# Tuning a nanobody against a fish BEN domain protein

The target is BEN domain-containing protein 5-like from Clupeocephala, possibly a single domain of it.

Target sequence: MEKKDGKIHIGTDIWLREEVWRKIDSTTKDSLFVKELAVAIWGTAELMGRSVSGKDCPSKTTEAKPPLTPCKLGTVKECFRGWLIKQNMEKTEREKREKLSGYLISQKIQDLLKKGKKQLK

Starting nanobody, numbered sequentially: QVQLQESGGGLVQPGGSLRLSCAASGLTISLKEVSWYRQAPGKERELVATTGSVFDVTQYADSVKGRFTISRDNAKNTVSLQMNSLKPEDTAVYYCNLQYYDGDDLYDYWGQGTQVTVSS

Predicted complex (target, then binder):
Amino acid sequence: MEKKDGKIHIGTDIWLREEVWRKIDSTTKDSLFVKELAVAIWGTAELMGRSVSGKDCPSKTTEAKPPLTPCKLGTVKECFRGWLIKQNMEKTEREKREKLSGYLISQKIQDLLKKGKKQLK
Amino acid sequence: QVQLQESGGGLVQPGGSLRLSCAASGLTISLKEVSWYRQAPGKERELVATTGSVFDVTQYADSVKGRFTISRDNAKNTVSLQMNSLKPEDTAVYYCNLQYYDGDDLYDYWGQGTQVTVSS
Repeated sequence: MEKKDGKIHIGTDIWLREEVWRKIDSTTKDSLFVKELAVAIWGTAELMGRSVSGKDCPSKTTEAKPPLTPCKLGTVKECFRGWLIKQNMEKTEREKREKLSGYLISQKIQDLLKKGKKQLK
Repeated sequence: QVQLQESGGGLVQPGGSLRLSCAASGLTISLKEVSWYRQAPGKERELVATTGSVFDVTQYADSVKGRFTISRDNAKNTVSLQMNSLKPEDTAVYYCNLQYYDGDDLYDYWGQGTQVTVSS
């Protein structure tokens, strides 16, 4: 991975502070890796205003939100794949886990929306 | 159109070495996950080695660990497989495979293959 001025390049034009990346990289759960990486890339405000594909219609009667930025979504997926490879995971198993990345990001968005509703009126 | 071209195959004696190369063209992004697969006659295609762009990670089949080294050159959009201490059982057609995500979509491309023959 390319490093410059205390930051690490993780894909496209995305650079994270090395300490932020190290915290994410040190996780041991798929859900924590994917969710924390999404927060680091988009920030909570942007995540709360979007959906993973733009095609998801939640069971609530809200209209479809704009999709996550495709290059950033692809970057999350590529980082998750690399993280699974680093753990020496068998290819069939890691492909199975990779399919859950969109679901995990959607869960994080819903968690943030619930927290936002509980904070101040 | 993304295209992959393998090169560097040939005939080599047991214990010899070969270096395979996979060149990608038509790609508008940097290389992502590139894998080498091989298929011997009458056998299923098997994963040999993988290189990912994140973490500079590599993965090898148990049968080639310590003998094969996968590497990438992002400036040339190429991936190489250095094969040392070759054995007759390494005889196969070797295929390059490129996978990458564009948003939620996974793209998967294969080269035409290059023959490696290890024989006395």

Structures and effects alike were computed rather than measured, with each effect drawn from a comparison of modelled interfaces.

## CDR3 and the target helix around K77

The first mutant changed the nanobody's G to L at position 52 in CDR2 and D to S at position 104 in CDR3. It scored far below the starting design, which remained the reference. G52 had made no steady contact, while D104 had formed a salt bridge with target K77. The mutant could not be placed reliably, leaving open whether the added bulk or the lost charge mattered.

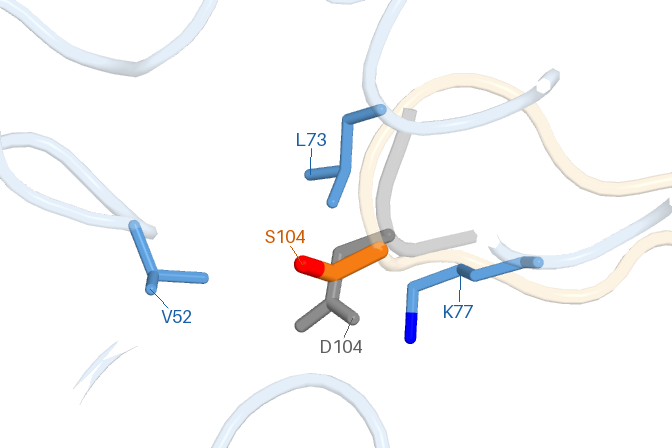
D to S at position 104 near target V52, L73 and K77, with the old side chain gray, the new one orange and target residues blue. These views use one predicted model apiece and draw its polar contacts as dashes; the text follows the consensus of the predictions, so the two can differ.

Changing D to G at position 105 gave a predicted loss. D105 had no lasting contact with the target, and the mutant's pose was uncertain. Contacts did not explain the result, though glycine may have loosened CDR3.

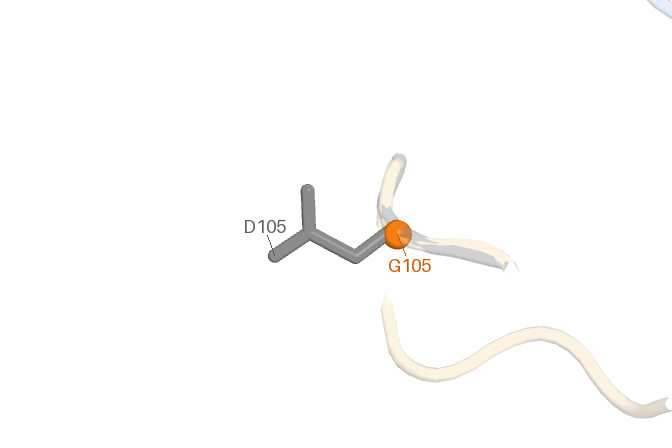
D to G at position 105, with no target residue close enough to draw.

Predicted affinity was higher with D to Y at position 102. The aspartate had made no steady contact, whereas the tyrosine packed against target P70. Aromatic rings sit well against proline, so this new nonpolar contact probably helped. The mutant became the reference.

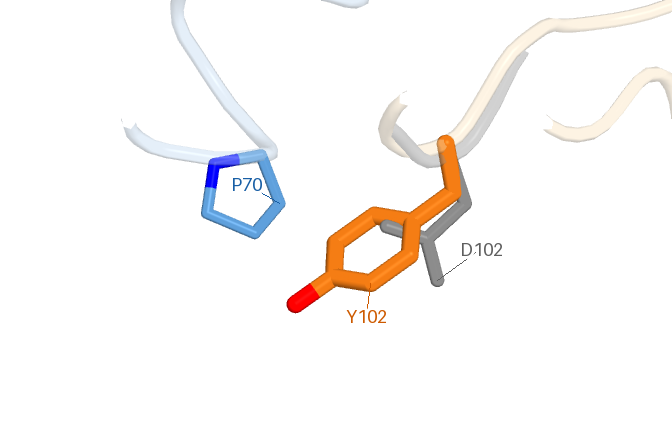
D to Y at position 102 beside target P70.

Next door, Y to V at position 101 brought a large predicted loss. Y101 had lain against target K77, E78 and R81, hydrogen bonding to E78 through the backbone and also to target E98. The mutant had no dependable pose. Valine, short and without a hydroxyl, presumably could neither cover those long side chains nor reach E98.

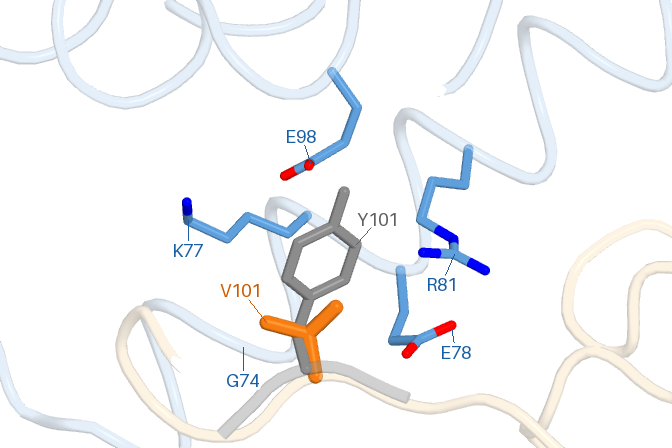
Y to V at position 101 among target G74, K77, E78, R81 and E98.

## CDR1 and the aromatic contacts

Combining L to E at position 31 with D to S at position 104 was predicted to stabilize the complex. In CDR1, L31 had made no steady contact, but E31 packed against target G11 and hydrogen bonded to the backbone of target T12. Exposed backbone is a natural partner for a polar side chain. S104 gave up the salt bridge and only grazed target V52, L73 and K77.

Elsewhere, nanobody S53 gained a hydrogen bond to target E78, while nanobody K32 lost its packing on E78 and Y37 its hydrogen bond to target K91. Neither mutation could be credited alone, but the K77 salt bridge was evidently dispensable here, casting suspicion on L52 in the first mutant. Both mutations entered the reference.

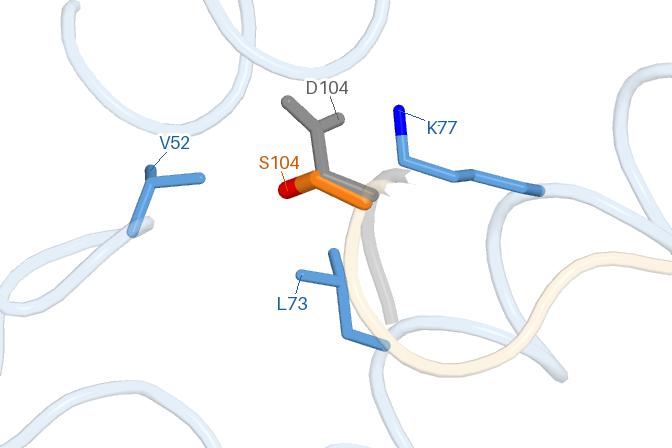
D to S at position 104 near target V52, L73 and K77.

A mutant with F to Q at position 55 and Y to R at position 101 scored far below the reference. In CDR2, F55 had rested on target M1, W21, D25, G82, W83 and K86. No reliable pose emerged without the two rings. Glutamine likely suited that largely nonpolar patch poorly, and arginine would have brought positive charge near target K77 and R81.

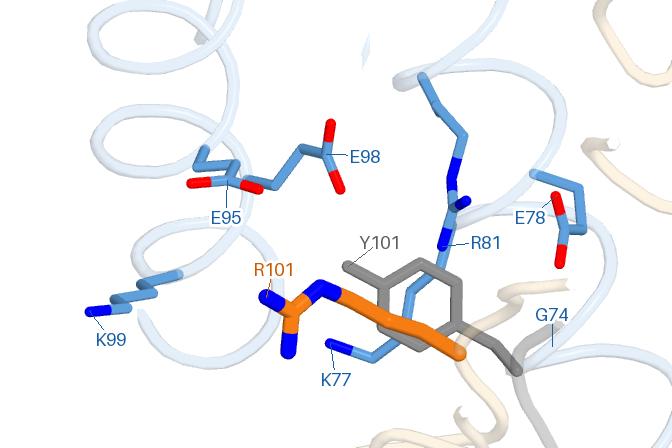
Y to R at position 101, laid onto the earlier design's pose, near target K77, E78, R81 and E98.

E to L at position 33, together with V to I at position 54, produced a predicted gain. E33 had formed salt bridges with target R81, K91 and R94, and L33 kept only the packing against R81. I54 retained valine's contacts with target E78 and C79 but not M1, and framework residue Y37 gained packing on target K91. Better nonpolar fit may have outweighed the salt bridges, which often contribute little when exposed to water. The pair was carried forward in the new reference.

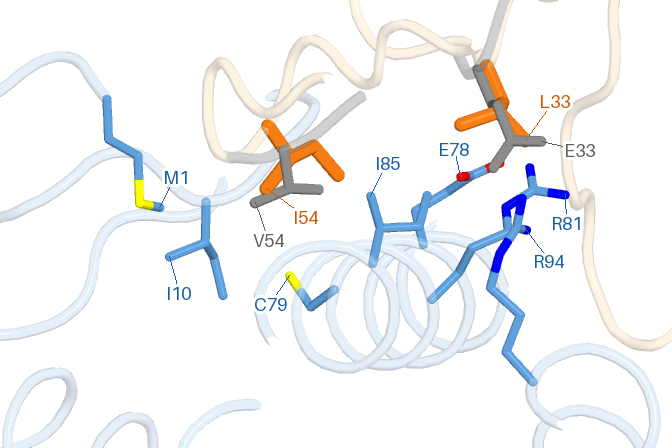
V to I at position 54 and E to L at position 33, with target E78, C79, R81 and R94 among the residues drawn.

L to Y at position 106 was predicted to destabilize the complex severely. The CDR3 leucine had only brushed target R81, and the tyrosine formed a hydrogen bond to target E95. However, nanobody I54 slipped from target C79 to I10, F55 lost target K86, and Y101 lost target G74. The larger ring seemed to buy one bond at the expense of packing elsewhere.

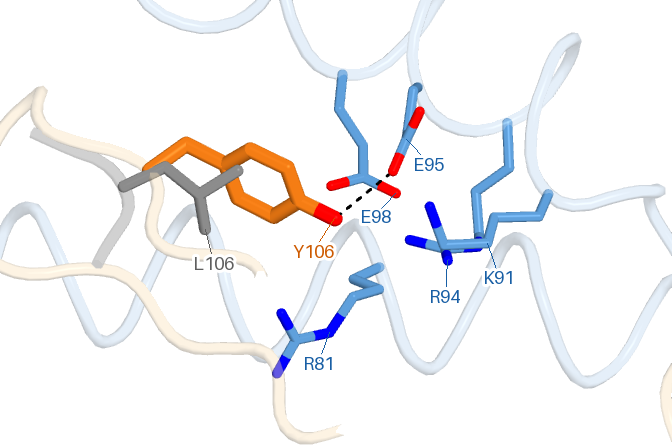
L to Y at position 106 near target R81, K91, R94, E95 and E98.

## CDR2 and the surface around target C79

Predicted affinity was much lower with I to V at position 54 plus Q to H at position 99. V54 touched target I10 in place of E78 and C79, while H99 in CDR3 preserved both of glutamine's hydrogen bonds to target R81. The visible change was at position 54, but valine had served in earlier references, so histidine could not be cleared.

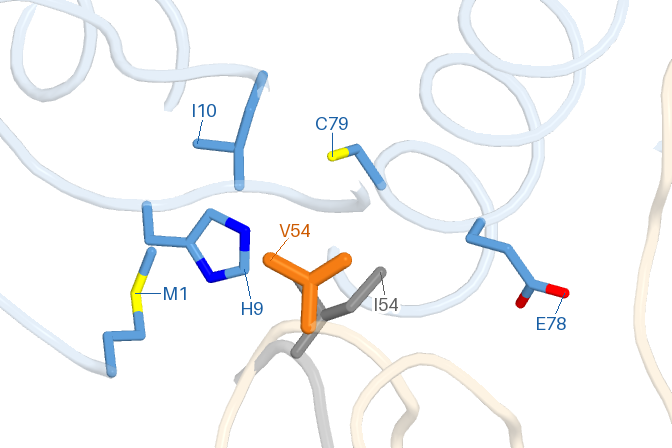
I to V at position 54 near target I10, E78 and C79.

Pairing F to Q at position 55 with Y to L at position 101 led to a large predicted loss. The model found no convincing pose to replace F55's packing around target W21 and W83 or Y101's contacts along the helix bearing target E78. Leucine offered nonpolar bulk but no flat ring or hydroxyl, although its effect could not be separated from glutamine's.

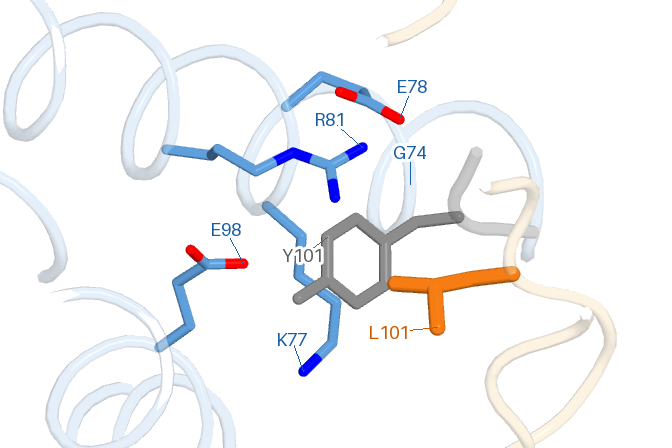
Y to L at position 101, laid onto the earlier design's pose, among target G74, K77, E78, R81 and E98.

The mutant carrying F to L at position 55 and L to P at position 106 also scored far below the reference. L55 kept target W21, C79 and G82 and added M1, but lost W83 and K86. P106 no longer brushed target R81, and nanobody Q99 lost its backbone hydrogen bond to that arginine. Proline may have distorted CDR3, leucine may have fitted less well, or both.

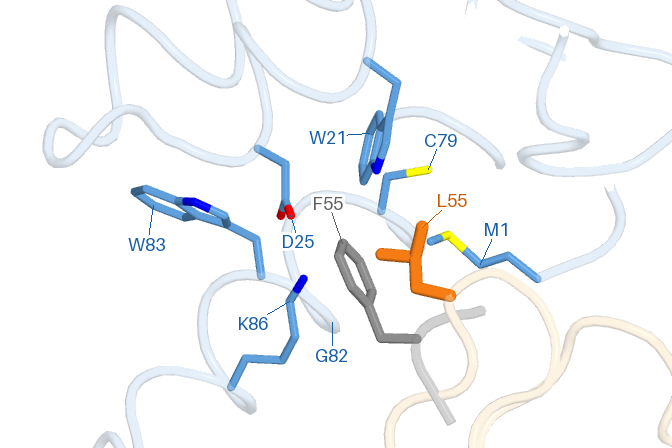
F to L at position 55 near target W21, C79, G82, W83 and K86.

L to M at position 33 with Y to T at position 101 sharply lowered predicted affinity. The reference had packed both residues against target R81, but the mutant's placement was uncertain. Methionine was a mild change, so threonine was the likelier cause, being about as short as the valine tried there alone.

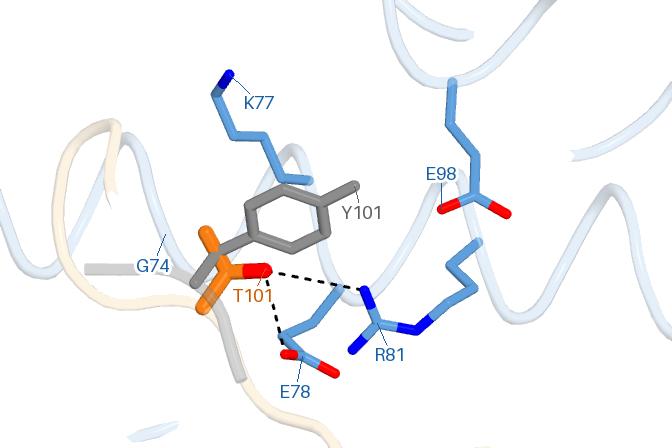
Y to T at position 101 among target G74, K77, E78, R81 and E98.

Two CDR2 mutations, T to G at position 50 and V to P at position 57, were predicted to destabilize the complex greatly. G50 lost threonine's light touch on target I85 and R94, while P57 still packed on target I85 and K86. Nanobody E31, L47 and I54 lost packing on target G11, K91 and E78, respectively, and nanobody D56 came close to the like-charged E78. Glycine and proline both alter backbone preferences, so the loop had probably shifted.

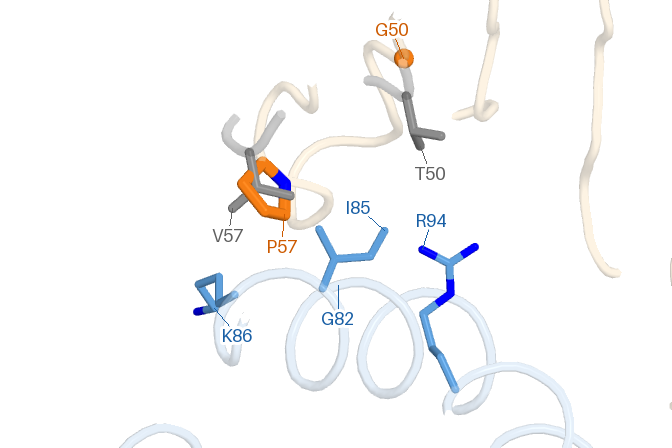
V to P at position 57 and T to G at position 50 near target G82, I85, K86 and R94.

## The target's N-terminal region and helical face

L to E at position 33 combined with F to M at position 55 left predicted affinity about unchanged, and the reference was kept. E33 restored the salt bridges to target R81, K91 and R94. M55 held target W21, G82 and W83 but released C79 and K86. Flexible, nonpolar methionine apparently could stand in for the ring, though opposing effects of the two mutations may have cancelled.

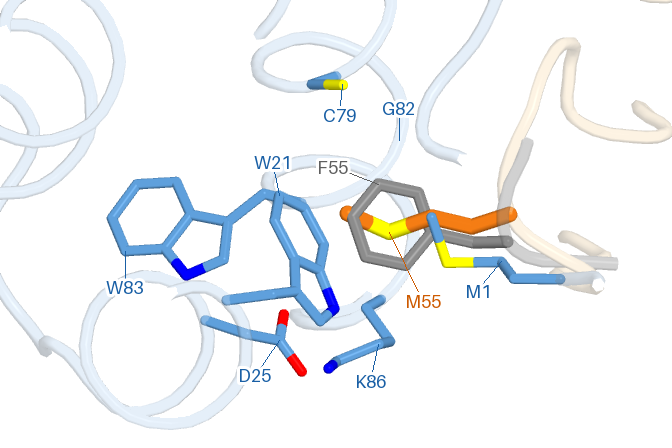
F to M at position 55 near target W21, C79, G82, W83 and K86.

With E to Q at position 31, the mutant scored roughly level with the reference and was not adopted. Q31 kept the contacts with target G11 and T12 and added a hydrogen bond to target H9, while nanobody Q99 lost its backbone bond to target R81. This suggested that position 31 did not need a negative charge.

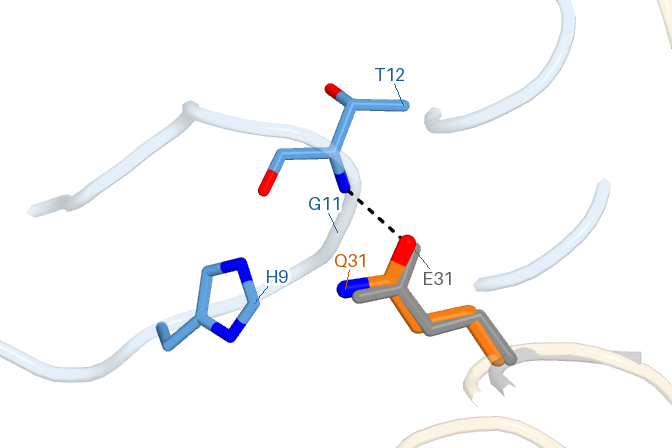
E to Q at position 31 beside target H9, G11 and T12.

A large predicted loss followed I to P at position 54 with V to L at position 57. Both kept their old contacts, with P54 adding target I10 and L57 adding target G82. Yet nanobody F55 lost target W83, L47 lost target K91, and Q59 lost its hydrogen bond to the backbone of target M89. The local additions appeared to have unseated their neighbours.

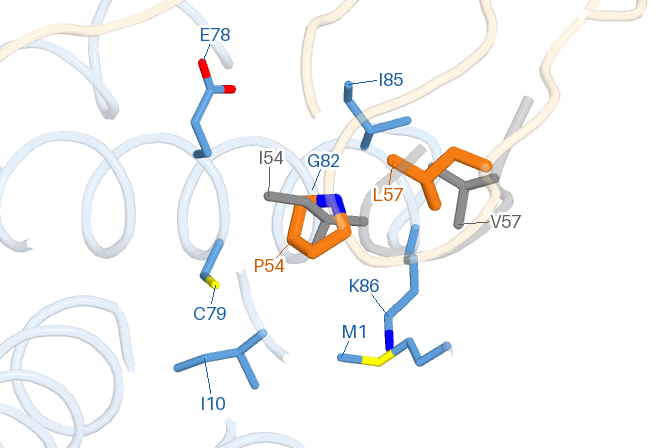
I to P at position 54 and V to L at position 57 near target I10, E78, C79, G82, I85 and K86.

Y to K at position 100 scored far below the reference. Y100 had only grazed target E78 and R81, and K100 grazed E78 alone. So small a contact change did not explain the result. The ring may have supported CDR3, or lysine may have been unwelcome near R81.

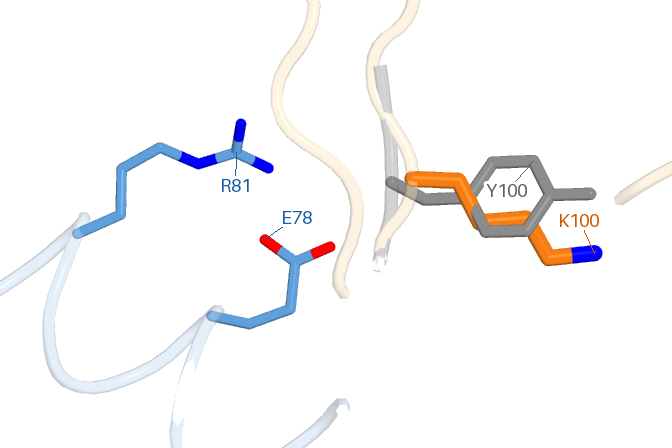
Y to K at position 100 near target E78 and R81.

I to V at position 54 together with F to G at position 55 made predicted affinity much lower. The original pair had covered target W21, E78, C79, G82, W83 and K86, and the mutant had no trustworthy pose. Since valine had been tolerated before, removing the whole side chain at position 55 was the likelier cause.

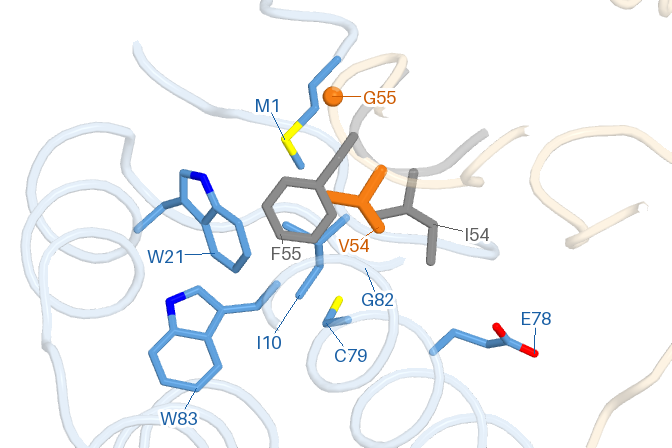
I to V at position 54 and F to G at position 55, laid onto the earlier design's pose, near target W21, E78, C79, G82 and W83.

## The whole interface

The best design was the reference established by the mutations at positions 33 and 54. It carried E31, L33, I54, Y102 and S104, scored far above the starting nanobody and had a confidently predicted interface.

Final nanobody: QVQLQESGGGLVQPGGSLRLSCAASGLTISEKLVSWYRQAPGKERELVATTGSIFDVTQYADSVKGRFTISRDNAKNTVSLQMNSLKPEDTAVYYCNLQYYYGSDLYDYWGQGTQVTVSS

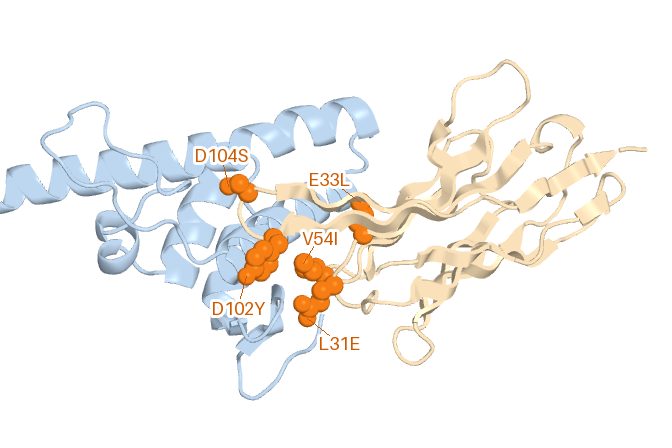
The final complex, with the target pale blue, the nanobody pale orange and side chains that differ from the start as orange spheres.

The predictions favored a binder that covered the target's helical face from P70 to K86. Tyrosine at nanobody position 101 combined packing on target K77, E78 and R81 with a hydrogen bond to E98. Every mutant replacing it scored far lower, though only valine was tested alone. Tyrosine at position 102 extended the coverage to target P70 and C71.

In CDR2, the models favored a sizeable nonpolar residue at position 55, phenylalanine or possibly methionine, against target W21 and W83. It was flanked by I54 on target E78 and C79 and V57 on target I85 and K86. In CDR1, glutamate or glutamine at position 31 suited the backbone of target T12. Salt bridges from positions 33 and 104 appeared optional.

The predictions argued against replacing Y100 with lysine or L106 with tyrosine, despite their faint contacts. They also disfavored every mutant that introduced glycine or proline into CDR2 or CDR3, mostly in paired mutations, and new contacts that came at the cost of established packing.